Substitutions in a minibinder against a SocA family protein

The target was a SocA family protein from a Chloroflexota bacterium, possibly a single domain of it: MYRPQFNAEKFRGLLLYVADQARKNNDRYFGAVKLNKVLYYSDFIMFKRYGEPITGATYQKLREGPAPKQLLRQRRRLIKDGLAELKPTQVFNYVQRRLIPTTTNIDPEEWGFDGREVAVINEVLDELKDMTAADVSEMSHNEIGWINAKEGQTIPYETALLDPIYGDGSSELQMNPDDEP

The starting design was a 63-residue minibinder: MTAEERREYYREALKEVKKLKKEYKESGGKISKAELYEAVLKAVEEIAKKVEAKAAKRRRKRR

A model of the two together, with the target as the first chain:
Amino acid sequence: MYRPQFNAEKFRGLLLYVADQARKNNDRYFGAVKLNKVLYYSDFIMFKRYGEPITGATYQKLREGPAPKQLLRQRRRLIKDGLAELKPTQVFNYVQRRLIPTTTNIDPEEWGFDGREVAVINEVLDELKDMTAADVSEMSHNEIGWINAKEGQTIPYETALLDPIYGDGSSELQMNPDDEP
Amino acid sequence: MTAEERREYYREALKEVKKLKKEYKESGGKISKAELYEAVLKAVEEIAKKVEAKAAKRRRKRR
């Protein structure tokens, strides 16, 4: 099984960049669930298209969808270094903890991203931009690696080579649902 | 794995997954989704082992 090298600096940069973009887009649904899915799709799409992920993070099956194992420690590092804050935000009848960079205009090149990586990250952000956390979670439940994992189990990057990514989960691993008669 | 080994692995994995997906599609439902998933995991694990074994053999020959 492919085991990528984890790049903690790029992972922290990805956290900052994504949080900055969500802030700029006034994404009122951007909490931990949605953040995790942007991370997952960015790394898995990069692997699918180019054979290497962006950060090399390890993703596991959680009830809310795929999530990186490294998030807690790397987020804690950003806060300790004064680069981000966790702010409680009221969303309807619950409180969402939202990552907020302490500066604006995070430059992905300064964090080591190349043009292909930025293009993939921005594509994911655009795809998810108008979705609630619940919508993104439900969409991610259709992903083959998540479906076939047990709770807490690592989701292999190779599952990105199987359909869907973003796909209609009603057709899990199906090539075409119009198989007749 | 080195960068070259990772590229070899990825190319071989793509070829094999494409082949297995085609067999699944052409089976007309005789291959289940779970069977396809398991076949893919087994195939990519074997590809990884072959790539690593070739690399180890080359390193021994260069000593």

All structures here, and the effects of every sequence change, were computed by prediction and not measured.

Round 1 made two substitutions in the binder's second helix, V44A and A48S. V44 lay against the target's E158, and A48 just grazed the target's M1. Predicted affinity was higher than for the starting design, and this became the best design so far. A44 kept the contact with E158 and formed a backbone-to-backbone hydrogen bond with M1, while S48 rested on M1 and hydrogen-bonded to its backbone. The binder's R6, Y9 and L41 also gained contacts with the target's Q5, M1 and P156, respectively. A smaller side chain at 44 and a hydroxyl at 48 probably let the target's N-terminus settle against the helix, though their contributions cannot be separated.

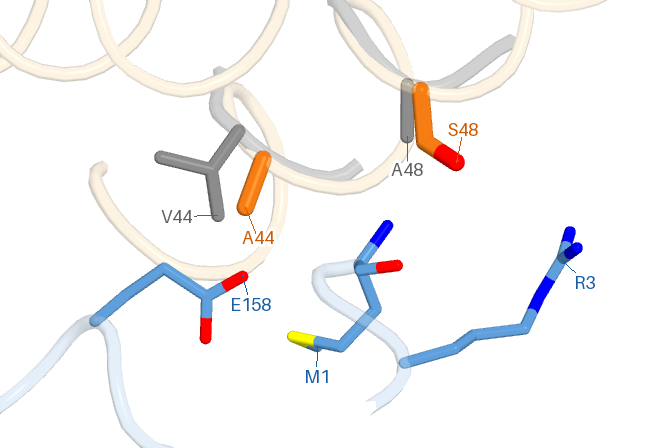
V44A and A48S, with old side chains in gray, new ones in orange and the target's M1, R3 and E158 in blue. Dashes in these pictures mark polar contacts in a single prediction; a bond that most other predictions lack is treated as absent in the text.

Round 2 tried K54R, farther along the second helix, where the lysine had no consistent contact with the target. The variant scored level with the best design so far and was not kept. The arginine found no partner either, as might be expected of a like-for-like exchange away from the interface.

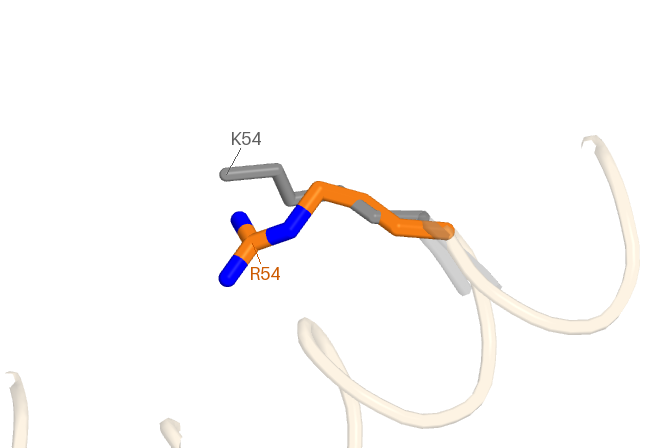
K54R, with no target residue near enough to be drawn.

Round 3 paired K21Q in the first helix with A34K in the second. K21 had touched the target's L162, hydrogen-bonded to the backbone of L161 and formed a salt bridge with D163, whereas A34 only brushed the target's N148. The pair was predicted to stabilize the complex, and both were carried forward. Q21 lay against L162 and D163 and hydrogen-bonded to the D163 backbone. The binder's K25 took over the salt bridge and its V17 reached L162, although its L14 drew away from L161. K34 remained marginal. The contacts suggest that a neutral amide suited this target loop while leaving its charge to K25, but neither substitution was tested alone.

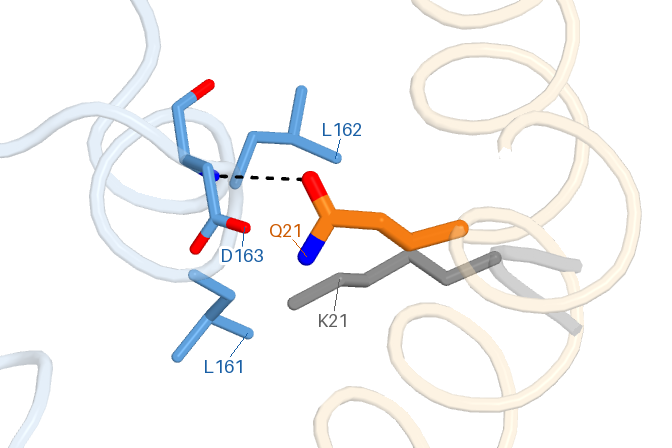
K21Q beside the target's L161, L162 and D163.

Round 4 combined Q21R with E52M. Q21 held the target's L162 and D163, and the binder's E52, in the second helix, had no steady partner. The result was a far poorer predicted binder, and it was discarded. R21 touched L162 and formed a salt bridge with D163, but the backbone hydrogen bond disappeared, along with the binder's K25 bridge and its V17 and Y9 contacts with the target's L162 and M1. M52 made no lasting contact. Arginine may have displaced a better arrangement around D163, though the methionine could share the blame.

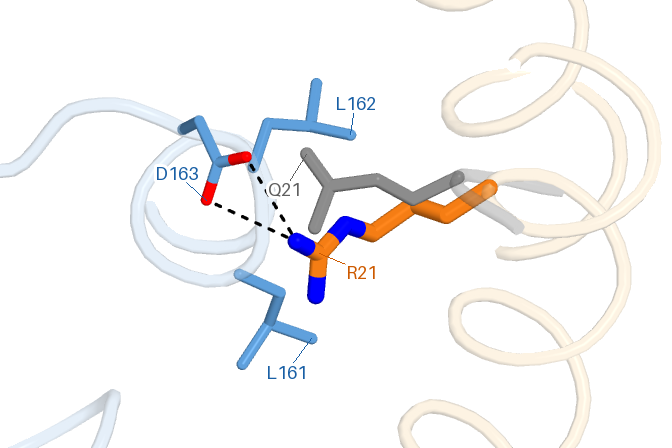
Q21R with the target's L161, L162 and D163.

In round 5, L36Y replaced a second-helix leucine that rested on the target's L162. Predicted affinity fell sharply, so the leucine stayed. The tyrosine still touched L162, but the binder's V17 and Q21 no longer did, and Q21 lost its hydrogen bond to the target's D163 backbone. The bulkier ring probably crowded a site where both helices closed around one target leucine.

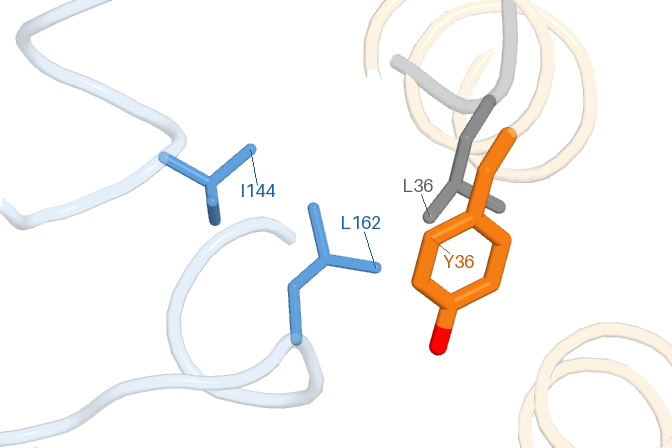
L36Y near the target's I144 and L162.

Round 6 tested L41F, at a second-helix position that contacted the target's M1 and P156. It scored far below the best design so far. The phenylalanine retained M1 but lost P156, and the binder's R6 loosened against the target's E52. A flat, rigid ring seems to have fitted this space less well than a branched leucine, even though both are hydrophobic.

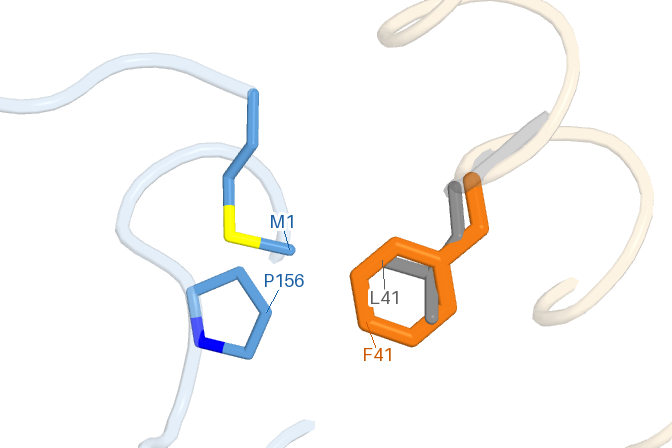
L41F with the target's M1 and P156.

Round 7 put L14I and Q21R together in the first helix. L14 had only a glancing contact with the target's L161, while Q21 engaged L162 and D163. These substitutions were predicted to destabilize the complex and were dropped. I14 sat more firmly on L161, but R21 again traded the backbone hydrogen bond for a salt bridge, and the binder again lost its K25 bridge to D163 and its V17 contact with L162. Seeing the same losses with a different companion substitution made arginine the likelier cause.

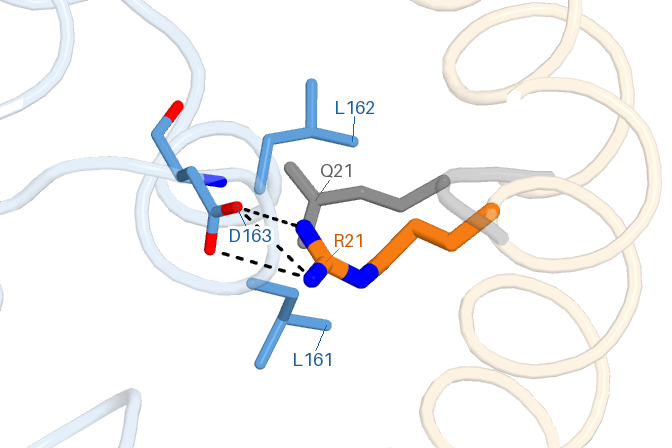
Q21R alongside the target's L161, L162 and D163.

Round 8 introduced Y10D and K33Y. Y10, in the first helix, lay over the target's Y50 and G51 and hydrogen-bonded to the K48 backbone; K33, in the second, skimmed the target's I144 and N148. The variant scored far below the best design so far and was set aside. It could not be placed on the target with confidence, so its contacts were unreadable. Exchanging an interface ring for a short, charged aspartate is a plausible cause, but the tyrosine at 33 may also have mattered.

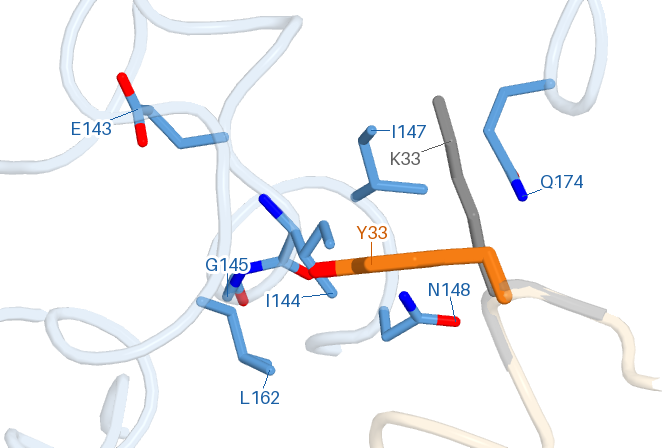
K33Y, with the variant overlaid on the earlier design's pose, near target residues including I144, I147 and N148.

The substitution in round 9 was A13V, at a first-helix alanine that just reached the target's L161. Predicted affinity was essentially unchanged, and alanine was retained. Valine made only faint contact with the target's E158 and L161. The binder's L14 and E45 gained contacts with L161 and M1, while its Y9 and A44 lost some with M1, and Y9 some with E158, so gains and losses may have cancelled.

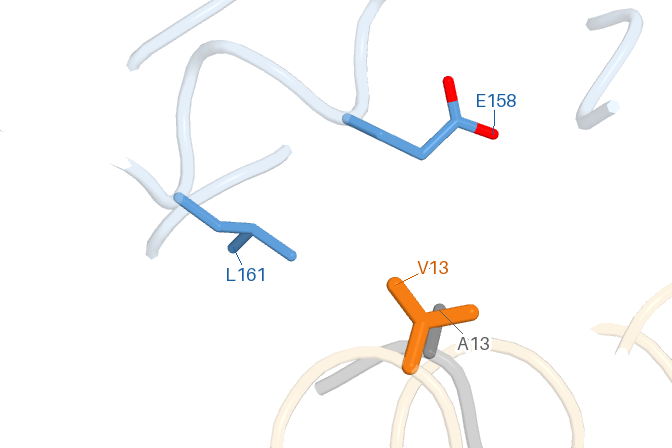
A13V next to the target's E158 and L161.

Round 10 made E45P in the second helix, where the glutamate lightly touched the target's M1. This was a poorer predicted binder and was not adopted. Proline was equally peripheral, yet the binder's L41 lost M1 and its Q21 lost the target's D163. Proline lacks the backbone NH needed within a helix, and the resulting distortion could have spread across the interface.

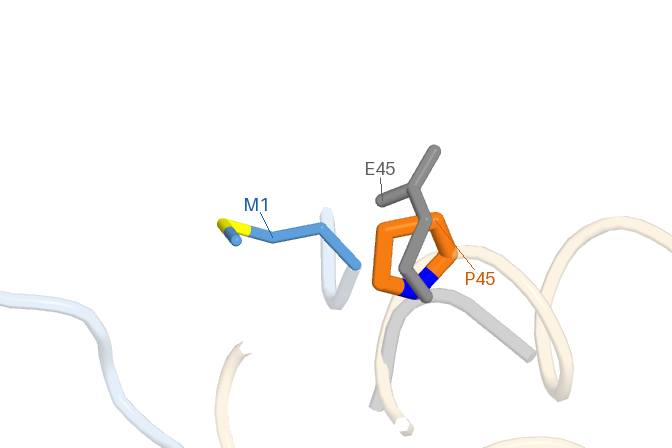
E45P beside the target's M1.

Round 11 brought together R6K and Y37N. R6, in the first helix, formed a salt bridge with the target's E52, and Y37, in the second, spanned the target's I144, N148 and T159. Predicted affinity was much lower, and both were rejected. K6 hardly reached E52, N37 kept only N148, and the binder's A44 lost its side-chain contact with the target's M1. Asparagine was presumably too small to cover the tyrosine's surface, although this round could not distinguish that loss from the missing salt bridge.

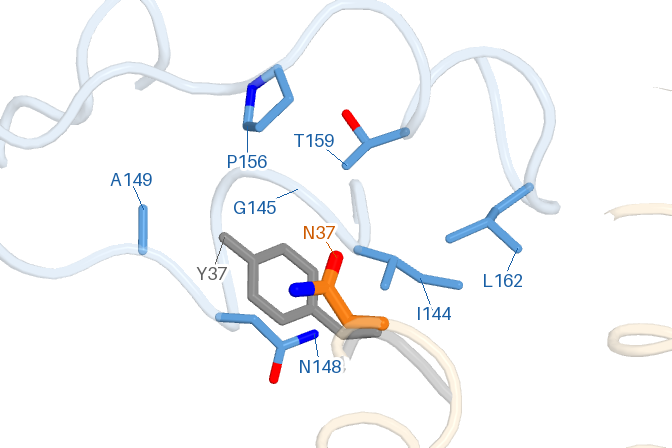
Y37N among target residues including I144, N148 and T159.

Round 12 changed the first helix with V17I and K25H. V17 nestled against the target's L161 and L162, and K25 paired with D163. The variant scored about the same as the best design so far, which stayed in place. I17 kept both leucines and extended to the target's E158, and the binder's L14 regained L161, but H25 scarcely touched D163. Extra packing may have offset the lost salt bridge, or neither change mattered much.

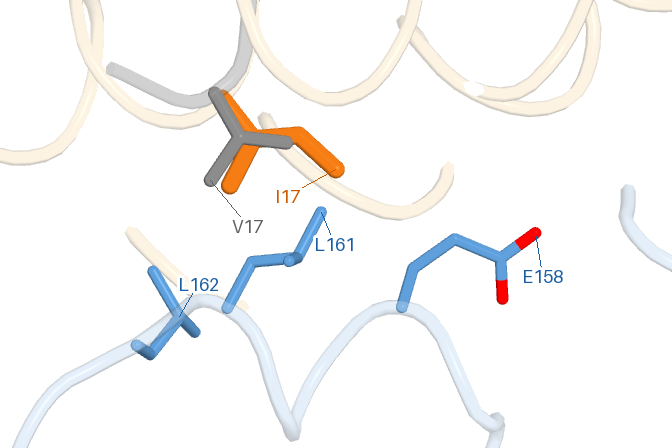
V17I with the target's E158, L161 and L162.

Round 13 tried L14V alone, at the first-helix leucine that grazed the target's L161. It was predicted neither to stabilize nor to destabilize the complex appreciably, and it was not kept. Valine made fuller contact with L161, suggesting that tightening this particular contact was worth little.

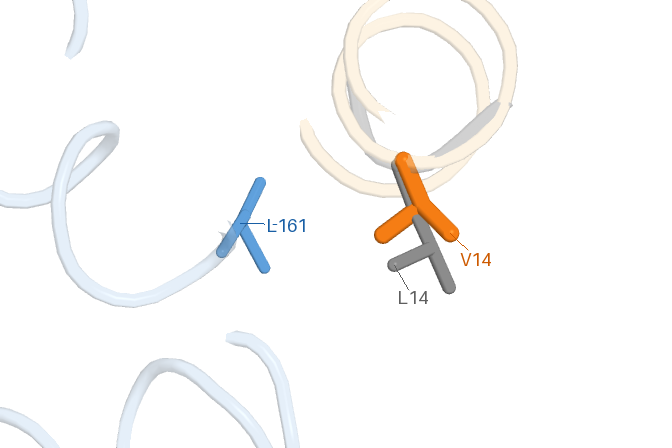
L14V beside the target's L161.

Round 14 tested Y10W, replacing the ring that covered the target's Y50 and G51 and hydrogen-bonded to the K48 backbone. Predicted affinity held steady, so tyrosine remained. Tryptophan spread over the target's F47, R49, Y50 and G51 and hydrogen-bonded to the F47 backbone instead. This helix end apparently accepted either aromatic hydrogen-bond donor, with no reward for the wider footprint.

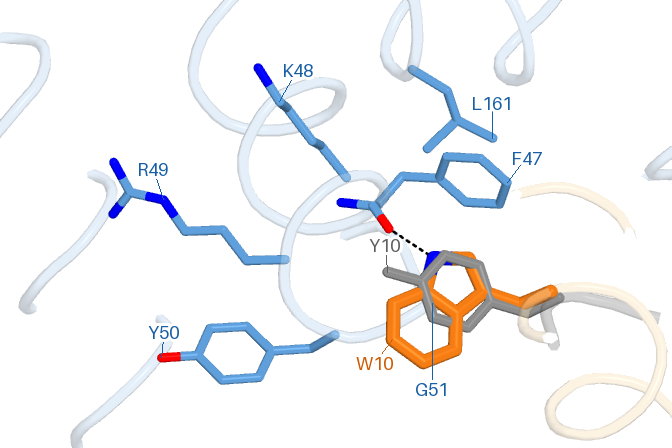
Y10W with the target's F47 through G51 and L161.

In round 15, A13S altered the alanine at the edge of the target's L161. The variant was a comparable predicted binder and was not taken forward. Serine also just brushed L161, while the binder's Y9 and A44 lost some interactions with the target's M1 and Y2. Together with the valine result, this suggested a tolerant position for small side chains.

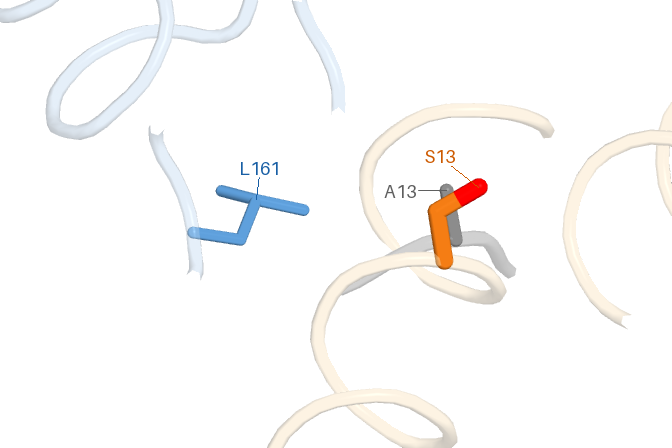
A13S next to the target's L161.

Round 16 combined R6K with K34G. R6 was paired with the target's E52, and K34 had only a fleeting contact with the target's N148. The pair scored on a par with the best design so far and was left behind. This time K6 preserved the salt bridge, and G34 stayed marginal. Lysine could evidently serve at 6, which pointed toward Y37N as the main problem in round 11. The tolerance of glycine at 34 likewise hinted that K21Q had driven the gain in round 3.

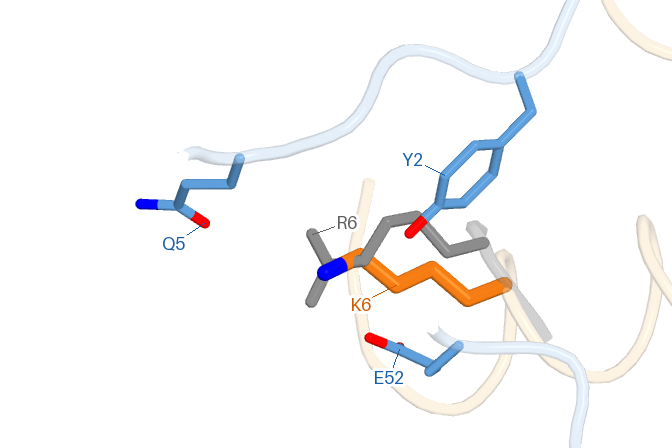
R6K near the target's Y2, Q5 and E52.

Round 17 made Y24K, at a first-helix tyrosine with no persistent target contact. It was predicted to destabilize the complex greatly and was discarded. No reliable bound arrangement emerged, and target contacts did not explain the loss. The tyrosine may have helped hold the binder's own helices together.

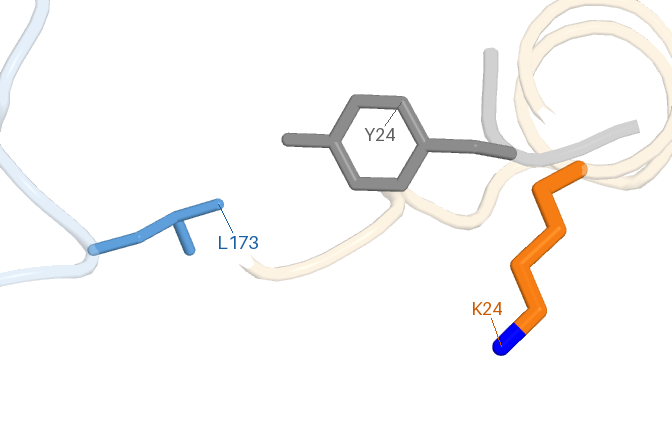
Y24K, with the variant overlaid on the earlier design's pose, near the target's L173.

Round 18 tried K33Q, where the second-helix lysine skimmed the target's I144 and N148. Predicted affinity was higher, and the substitution was kept. Glutamine settled against I144 and hydrogen-bonded to N148. Its shorter, neutral side chain probably matched this uncharged pair better, offering methylene groups to the isoleucine and an amide to the asparagine.

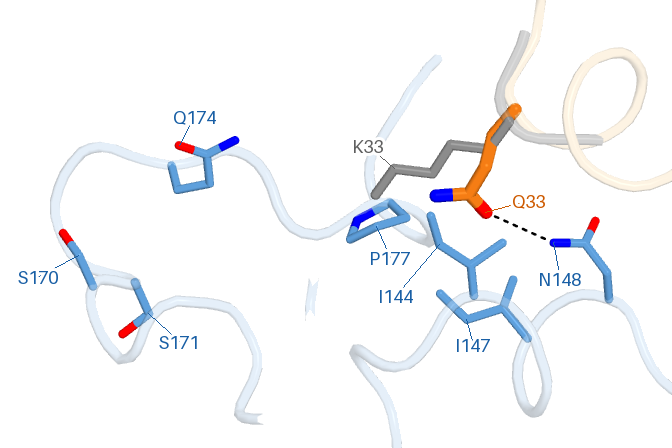
K33Q among target residues including I144, I147 and N148.

The best design overall came from round 18 and carried K21Q, K33Q, A34K, V44A and A48S. It scored far above the start, with a confidently predicted interface, and its sequence was: MTAEERREYYREALKEVKKLQKEYKESGGKISQKELYEAVLKAAEEISKKVEAKAAKRRRKRR

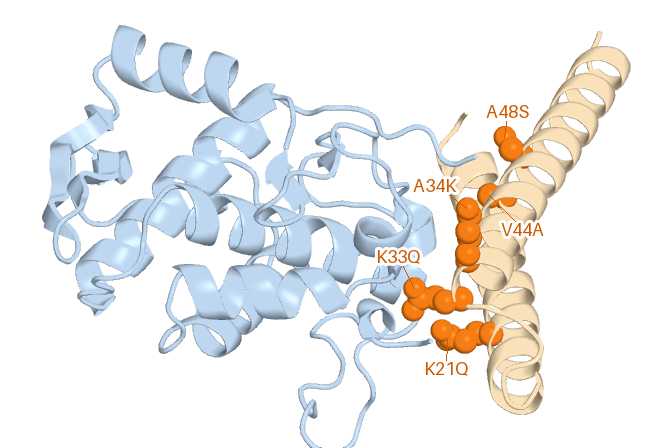
The final complex, with the target in pale blue, the binder in pale orange and side chains that differ from the start as orange spheres.

For this target, the predictions favor aliphatic side chains at binder positions 17, 36 and 40 around the target's L161 and L162, with Q21 reaching the D163 backbone and K25 available for its charge. The target's N-terminus is best met by the binder's A44 and S48 together, flanked by Y9, which also hydrogen-bonds to the target's E158, and by L41, which reaches the target's P156. The predictions also favor tyrosine or tryptophan at 10 against the target's Y50 and G51, a positive charge at 6 for the target's E52, and Q33 and Y37 over the target's I144 and N148. Binder positions 13, 14, 34 and 54 appear tolerant of the changes tried. The predictions argue against aromatic rings at 36 and 41, proline at 45 and lysine in place of Y24, and, less certainly because they came in pairs, against arginine at 21 and small polar replacements for Y10 or Y37.